# Reading the interface of a minibinder for a BadM/Rrf2 regulator

The starting design is a helical minibinder of 68 residues, modelled against a BadM/Rrf2-family transcriptional regulator from Alphaproteobacteria.

Target sequence: MPVSSRLAVATHILTVMAVKGDVPIGSEDIAKRASTNAAVVRKIISMLGRSGITTSQTGAKGGTHLARAPEQITLLDVYRAVDTQEIFASPNCPPDASCPIGSQIGPVLDEVKAKATQAMEAELAAVSIAAIADKLKPLPA

Starting binder: SREKRRRVRAVLARYRRRLERARGDAEMDRLMEEMVKVVDEEAEGDIDLWIEVVNEFHRALARKKAAQ

Predicted structure:
């Protein structure tokens, strides 16, 4: 299966913003600090902005900053903003008489998927951007 | 999906060869901008594949700039 890097990249970007404090930061500067390309940063920031996690300004002192305190931004918030992949694929067999087992296994797998999803979401909800930033050794400004 | 991944990675391979021949930061930056757009079209909305490939090329470009 493809490995999603959106959550990791978004978390890195938000951590850079949390360390920089309440000062707007441009996508090129974020890209340097996050070791990625500015186009990727802009794409991810667009998703975060639509979800109310970041806000952007235009002009000479423009840039992006956190719309909420880092303590109020959980990894679940970030996951929902940038990642829409399901944990399990749906069954390949449509629910009709031509695939008797396939038509019955869907609801069973849906229950397993719901439990796995809930467990993952609970773990992500327990981690804030502030908590991640606090675990980093103080970095040069 | 497998076929799309193959096509997108073929684009990356072509751009890596052009990067090897590039001279100067301006040409390398133009290749980066062009590659981002071409891969965006070829990825057909697969953001994870796009990010993967763009970051791989970004790292190669950064290595070449550091070596000059």
């Amino acid at each position: 299966m493809p490995v999603s890097s959106r959550l990791a990249v978004a978390t890195h970007i938000l951590t850079v913003m949390a360390v920089k404090g309440d000062v707007p930061i441009g996508s090129e500067d974020i890209a340097k600090r996050a070791s990625t390309n500015a186009a990727v940063v802009r794409k991810i920031i667009s998703m975060l902005g639509r979800s109310g996690i970041t806000t952007s300004q235009t002009g000479a002192k423009g840039g992006t900053h956190l719309a909420r305190a880092p303590e109020q931004i959980t990894l679940l918030d970030v996951y929902r903003a940038v990642d829409t992949q399901e944990i399990f694929a749906s069954p390949n067999c449509p629910p009709d008489a031509s695939c008797p087992i396939g038509s019955q296994i869907g609801p069973v797998l849906d229950e397993v998927k719901a439990k796995a999803t809930q467990a993952m979401e609970a773990e992500l909800a327990a981690v804030s951007i502030a908590a991640i930033a606090d675990k980093l050794k103080p970095l040069p400004a | 999906s497998r076929e799309k991944r193959r096509r997108v990675r073929a684009v990356l391979a072509r751009y890596r060869r052009r990067l090897e021949r590039a001279r100067g930061d301006a040409e390398m930056d133009r290749l980066m901008e062009e590659m981002v757009k071409v891969v965006d079209e070829e990825a057909e909305g697969d953001i994870d594949l796009w990010i993967e490939v763009v970051n791989e090329f970004h790292r190669a470009l950064a290595r070449k700039k550091a070596a000059q």

The binder lies on the target mainly through helix 3. Its Ile47 rests against target Arg6 and Met47, while Asp48 forms a salt bridge with Arg6 and a hydrogen bond to Ser4. Trp50, Ile51 and Val54 gather around Val40 on a target helix, with Trp50 also covering Ala39 and Lys43. Further along, Asn55 hydrogen-bonds to Thr36 in a target loop, and His58 lies against Thr36 and Asn37. From helix 2, Met32 reaches target Asn37 and Val36 reaches Ala39.

All structures and outcomes here are computed predictions, and none comes from an experiment. Every substitution is in the binder, and each variant is built from and compared with the template, the best design so far.

## 1. Met32Gln

Q: What does Met32Gln do in helix 2?

A: It is predicted to be tolerated, and the template stays. Methionine lies against target Asn37, whereas glutamine hydrogen-bonds to it, and binder Val36 loses touch with target Ala39. Pairing two amides is reasonable chemistry, but a bond that competes with water may add little.

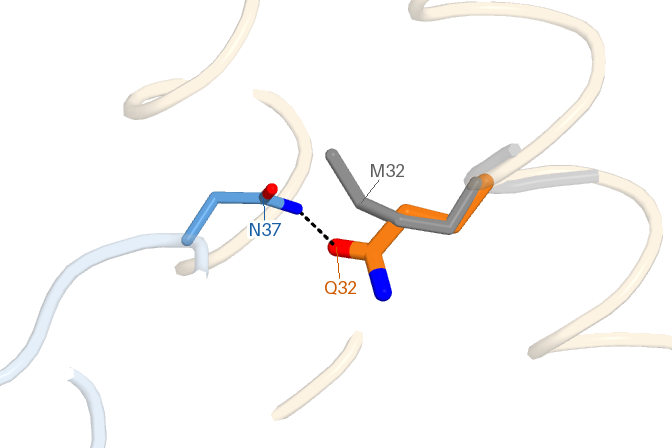
Met32Gln beside target Asn37, with the old side chain gray, the new one orange and target residues blue, as in all close-ups. Each close-up shows one of several predicted models, with close polar atoms joined by dashes; some don't hold up in repeat predictions, and the text doesn't count them.

## 2. Val54Ile

Q: How does Val54Ile fare in helix 3?

A: The computed effect is neutral, so it is not kept. Isoleucine covers target Asn37 and Val40 just as valine does, while binder Val36 leaves Ala39 and His58 leaves Asn37. The site seems to accept an extra carbon without rewarding it.

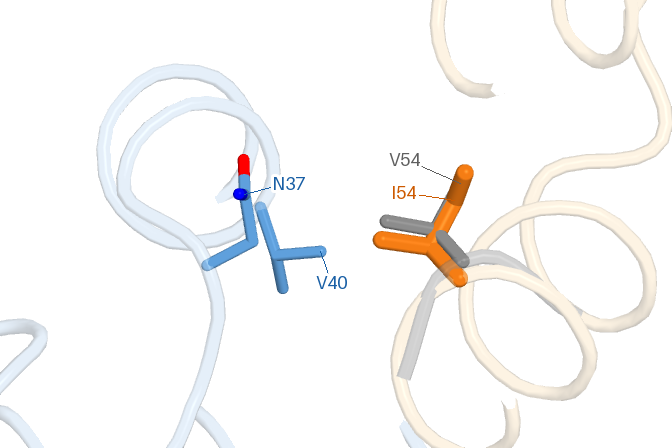
Val54Ile with target Asn37 and Val40.

## 3. Asp48Glu and Val54Ile

Q: What happens when Asp48Glu accompanies Val54Ile?

A: The pair is predicted to be severely damaging. No reliable binding arrangement emerges, so there are no new contacts to read. Since Val54Ile alone is neutral, suspicion falls on Asp48Glu or on the combination. The longer acid may fit poorly where aspartate meets target Ser4 and Arg6.

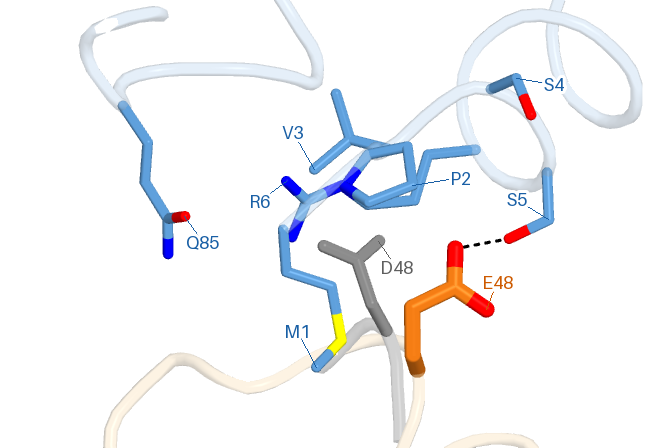
Asp48Glu near target Ser4, Ser5, Arg6 and Gln85.

## 4. Asp40Tyr and Asn55Leu

Q: What follows from Asp40Tyr in helix 2 with Asn55Leu in helix 3?

A: This variant is computed to be highly unfavorable, and its placement is uncertain. In the template, Asp40 only grazes target Lys43 and Asn55 hydrogen-bonds to Thr36. Tyrosine adds bulk and leucine cannot make that bond, so either could be responsible.

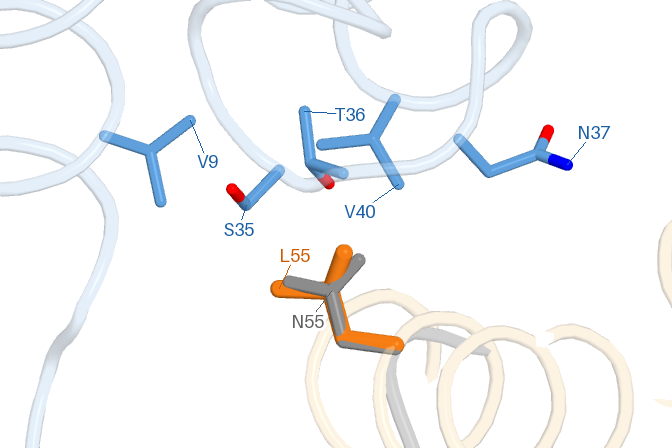
Asn55Leu near target Thr36, Asn37 and Val40, with the variant laid onto the earlier design's pose.

## 5. Asp40Glu

Q: What is the effect of Asp40Glu?

A: It is predicted to be advantageous, and this variant becomes the template. Glutamate, one carbon longer, turns a glancing contact with target Lys43 into a salt bridge. Meanwhile, binder Val36 comes off Ala39 and His58 comes off Asn37. The charge pair may contribute to the gain, though one comparison cannot show that it is needed.

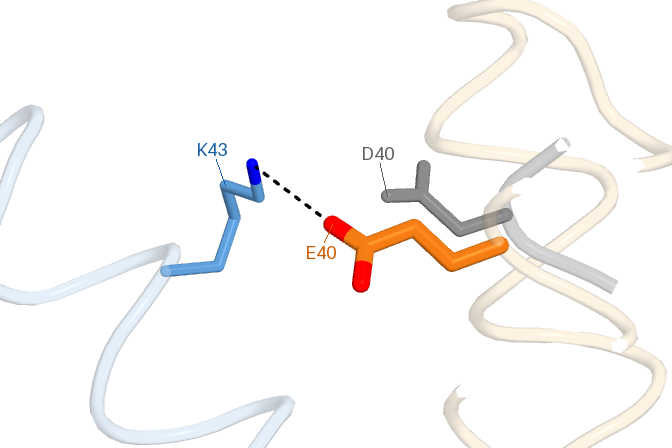
Asp40Glu with target Lys43.

## 6. Val36Ile and Asp48Tyr

Q: How does the template respond to Val36Ile and Asp48Tyr?

A: The computed result is strongly unfavorable, with no dependable docked structure. Val36 only brushes target Asn37 and Ala39, but Asp48 pairs with Arg6 and, in this template, hydrogen-bonds to Gln85. Replacing that small acid with a neutral ring is the likelier cause, although it is not tested alone.

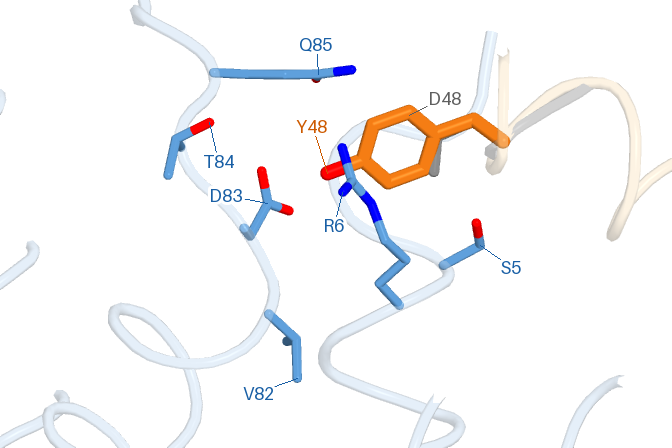
Asp48Tyr near target Ser5, Arg6 and Gln85, with the variant laid onto the earlier design's pose.

## 7. Ile47Lys

Q: What does Ile47Lys do in helix 3?

A: On its own, it is predicted to be very damaging. Isoleucine sits against target Arg6 and Met47, whereas the lysine variant cannot be placed with confidence. Lysine probably both spoils a nonpolar contact and brings positive charge to an already positive patch.

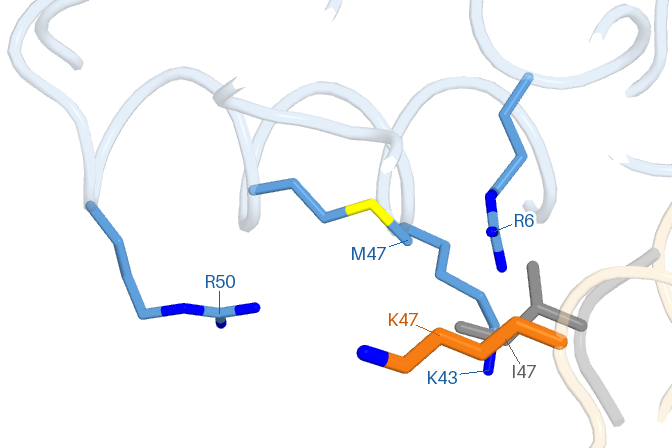
Ile47Lys near target Arg6, Lys43, Met47 and Arg50.

## 8. Asp48Glu

Q: How does Asp48Glu fare by itself?

A: It is computed to be unfavorable. Glutamate keeps the salt bridge to target Arg6 but trades the Gln85 hydrogen bond for one to the Ser5 backbone. Binder Ile47 loses contact with Arg6 as Ile51 gains it. The charge is unchanged, which suggests that length matters here and the longer acid disturbs its neighbors' fit.

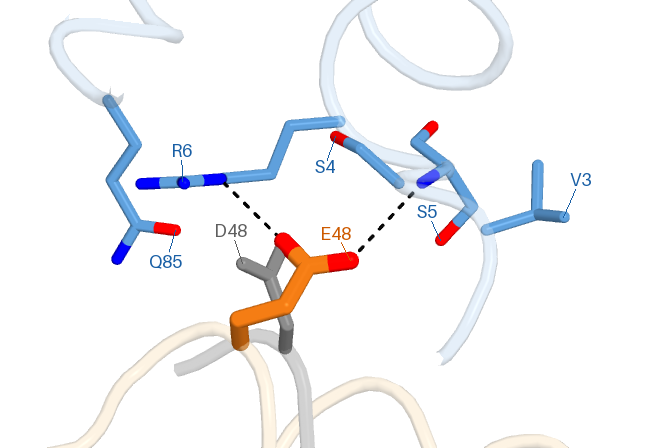
Asp48Glu with target Ser5, Arg6 and Gln85.

## 9. Glu20Ala and His58Met

Q: What comes of Glu20Ala in helix 1 with His58Met in helix 3?

A: Together they are predicted to be tolerated, leaving the template as it is. Position 20 has no lasting target contact in either form. Methionine keeps histidine's contacts with target Ser35 and Thr36 and adds Asn37. Binder Asp48 gains bonds to the backbone of Ser5 and Arg6, and Ile51 reaches Ser5, but Glu40 loses its salt bridge to Lys43. These shifts may offset one another.

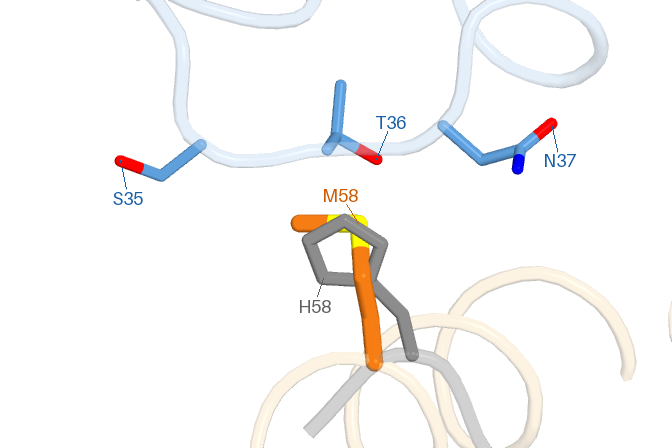
His58Met with target Ser35, Thr36 and Asn37.

## 10. Ile51Ala and Val54Ala

Q: What happens with Ile51Ala and Val54Ala in helix 3?

A: A heavily damaging effect is predicted, and no convincing complex results. Both original side chains cover target Val40, and Val54 also meets Asn37. Alanines are probably too short to bury this nonpolar spot, though the loss cannot be divided between them.

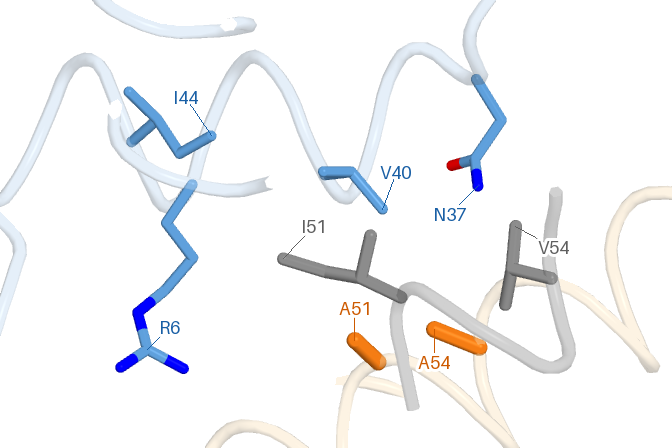
Ile51Ala and Val54Ala near target Arg6, Asn37, Val40 and Ile44.

## 11. Glu40Thr and Asp48Tyr

Q: How do Glu40Thr and Asp48Tyr fare together?

A: They are computed to be highly unfavorable, and the binder's position is unresolved. The variant removes the acids that pair with target Lys43 and Arg6. Tyr48 is shared with variant 6, which strengthens the case against it without clearing threonine.

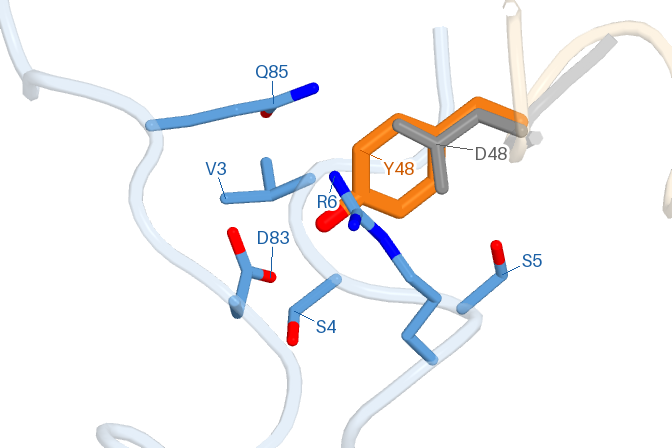
Asp48Tyr near target Arg6, Asp83 and Gln85, with the variant laid onto the earlier design's pose.

## 12. Ile47Gln

Q: What is the result of Ile47Gln?

A: This substitution is predicted to be severely damaging. Glutamine still touches target Arg6 but gives up Met47. Binder Ile51 picks up Arg6 and His58 picks up Asn37, while Asp48 ends up near the like-charged target Asp83. Glutamine is neutral, so the trouble with Lys47 probably goes beyond charge: the site seems to need a hydrophobic side chain.

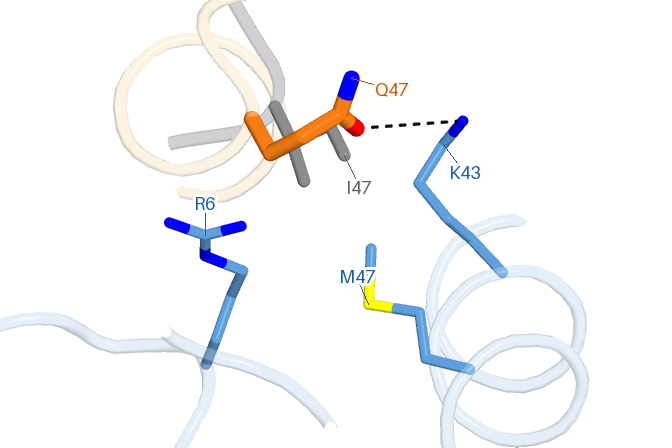
Ile47Gln with target Arg6, Lys43 and Met47.

## 13. Asp48Tyr and Val54Asp

Q: What follows from Asp48Tyr with Val54Asp?

A: The computed outcome is very unfavorable, and no trustworthy binding mode appears. Tyrosine removes the charge partner of target Arg6, and aspartate puts a charge where valine covers nonpolar target Val40. Either could plausibly account for the loss.

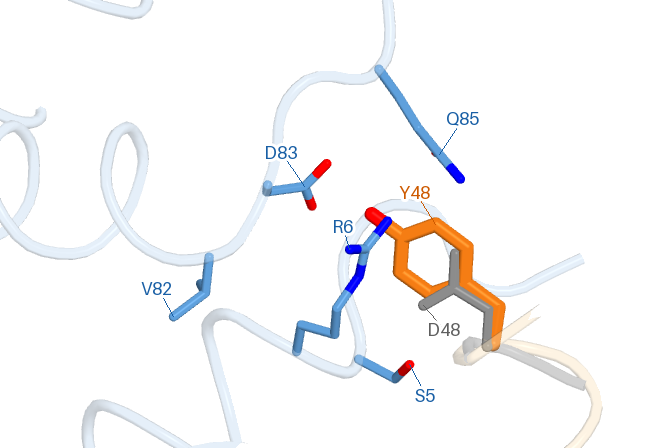
Asp48Tyr near target Ser5, Arg6 and Gln85, with the variant laid onto the earlier design's pose.

## 14. Glu40Gln and Asp48Asn

Q: What do Glu40Gln and Asp48Asn do?

A: Swapping both acids for amides is predicted to be strongly damaging. Gln40 makes no lasting contact with the target. Asn48 still lies against target Arg6 and hydrogen-bonds to it, but the salt bridge and the Gln85 bond are gone, while binder Ile51 gains Ile44. With shapes nearly unchanged, lost charge is the likely cause. Variant 9 loses the Lys43 bridge at no net cost, which points more toward position 48.

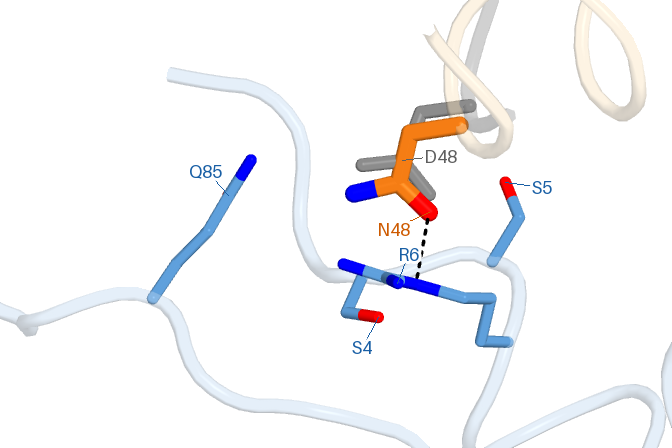
Asp48Asn with target Ser5, Arg6 and Gln85.

## 15. Asp48Glu and Asn55Leu

Q: How does Asp48Glu fare alongside Asn55Leu?

A: The combination is computed to be unfavorable. Glu48 again bridges to target Arg6 and bonds to the Ser5 backbone in place of Gln85. Leu55 exchanges the Thr36 hydrogen bond for packing against Thr36 and Val40. Binder Ile51 gains Arg6, His58 gains Asn37, and Met32 loses Asn37. The result resembles that of Asp48Glu alone, so leucine shows no clear effect of its own.

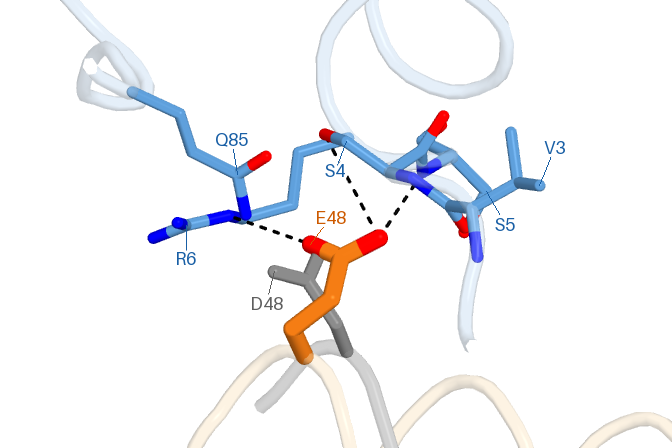
Asp48Glu with target Ser4, Ser5, Arg6 and Gln85.

## 16. Glu40Lys and Ile47Leu

Q: What happens with Glu40Lys and Ile47Leu?

A: The pair is predicted to be advantageous, and both substitutions enter the template. Lys40 gives up the salt bridge to target Lys43 and has no persistent contact, so that bridge is dispensable here. Leu47 keeps Arg6 and Met47 and also lies against Lys43. Binder Asp48 gains hydrogen bonds to the backbone of Ser5 and Arg6, and Ile51 reaches Ser5. Leucine's shape may seat this end of the helix better, but neither substitution is tested alone.

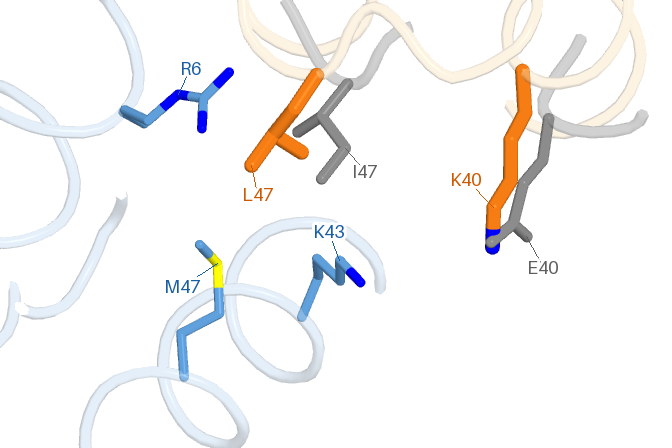
Ile47Leu and Glu40Lys with target Arg6, Lys43 and Met47.

## 17. Asn55His and His58Met

Q: What is the effect of Asn55His with His58Met?

A: It is computed to be unfavorable, and the binder adopts a different pose. In the template, Asn55 bonds to target Thr36, while His58 bonds to the Ser35 backbone and lies against both residues. In the variant, His55 meets target Phe88, and Met58 meets Phe88, Val112, Lys113 and Ala116. Met58 is tolerated in variant 9, so His55 or the joint loss of the loop bonds may explain the move.

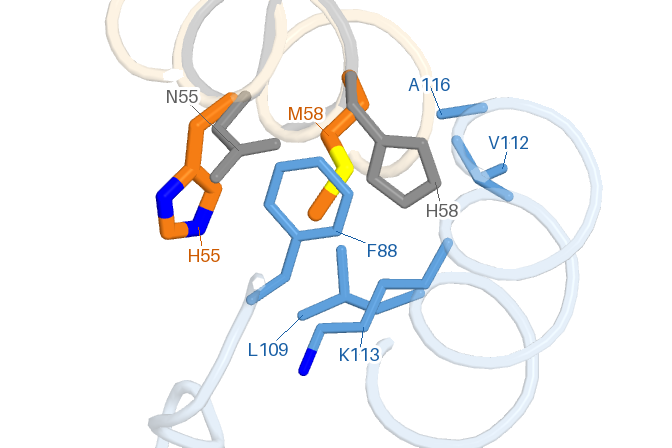
His58Met and Asn55His with target Phe88, Val112, Lys113 and Ala116, with the old binder laid onto the new pose.

## 18. Arg5Gln and Ile51Val

Q: How do Arg5Gln in helix 1 and Ile51Val in helix 3 fare?

A: They are predicted to be highly damaging. Binder position 5 makes no sustained target contact before or after. Ile51 spans target Ser5, Arg6, Val40 and Ile44, whereas valine reaches only Ser5 and Val40. The missing carbon is the likelier cause, since it may leave a gap in the middle of the interface, though this is not isolated.

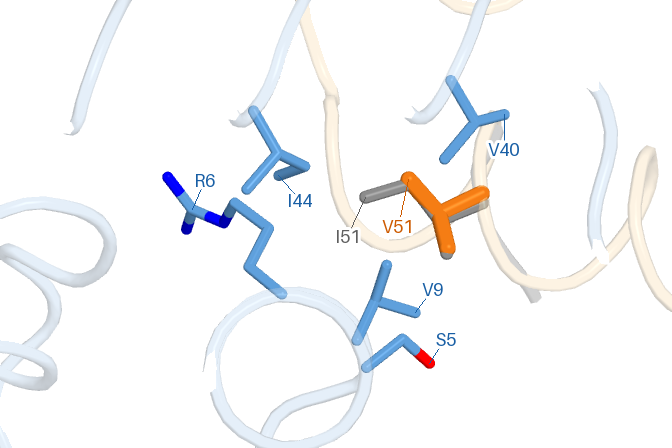
Ile51Val with target Ser5, Arg6, Val40 and Ile44.

## 19. Arg5Ser and Met32Thr

Q: What comes of Arg5Ser with Met32Thr?

A: This variant is computed to be favorable and becomes the template. The binder's new Ser5, like the arginine before it, has no regular contact with the target, and Thr32 only skims target Asn37, where methionine lies against it. The contacts do not explain the gain, and neither substitution can be credited alone.

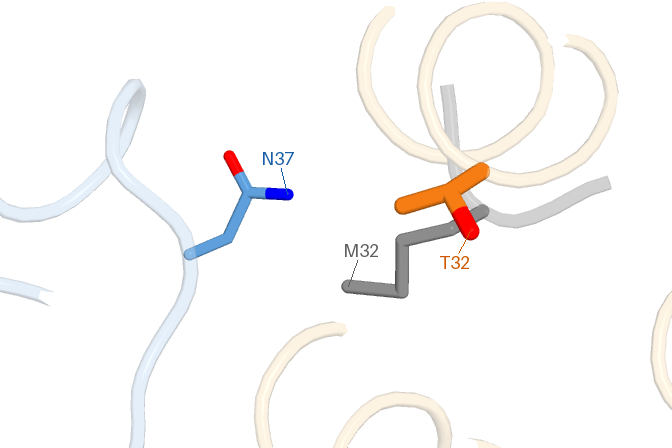
Met32Thr beside target Asn37.

## The resulting design

Variant 19 is the best design overall. It carries Arg5Ser, Met32Thr, Asp40Lys (by way of glutamate) and Ile47Leu. It is predicted to be far more favorable than the start, and its interface is modelled with confidence.

Final binder: SREKSRRVRAVLARYRRRLERARGDAEMDRLTEEMVKVVKEEAEGDLDLWIEVVNEFHRALARKKAAQ

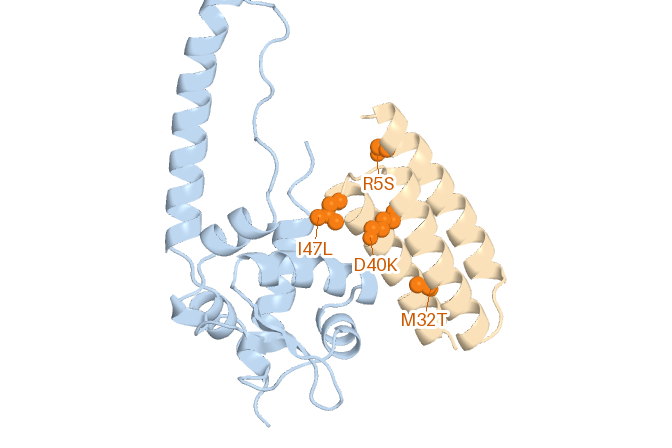
The whole final complex, with the target pale blue, the binder pale orange and the side chains that differ from the start as orange spheres.

## What this target wants from a binder

The predictions favor an interface carried by helix 3, with hydrophobic side chains at its center. Binder position 47 suits leucine or isoleucine against target Arg6 and Met47. Position 51 suits the full length of isoleucine, and position 54 takes valine or isoleucine, both positions covering target Val40. Trp50 lies across target Ala39, Val40 and Lys43, but is never varied.

At position 48, the predictions favor aspartate, a short acid that pairs with target Arg6 and bonds to the nearby backbone. At the other end, Asn55 and His58 meet the target's Ser35–Thr36 loop, with methionine apparently acceptable at 58. Binder positions 32 and 40 look more flexible, and a salt bridge to target Lys43 is optional.

The predictions argue against lysine or glutamine at 47 and against lengthening the acid at 48. On evidence from paired substitutions, they also discourage making 48 neutral or aromatic, shrinking the side chains over target Val40, placing a charge at 54, and replacing Asn55 and His58 together.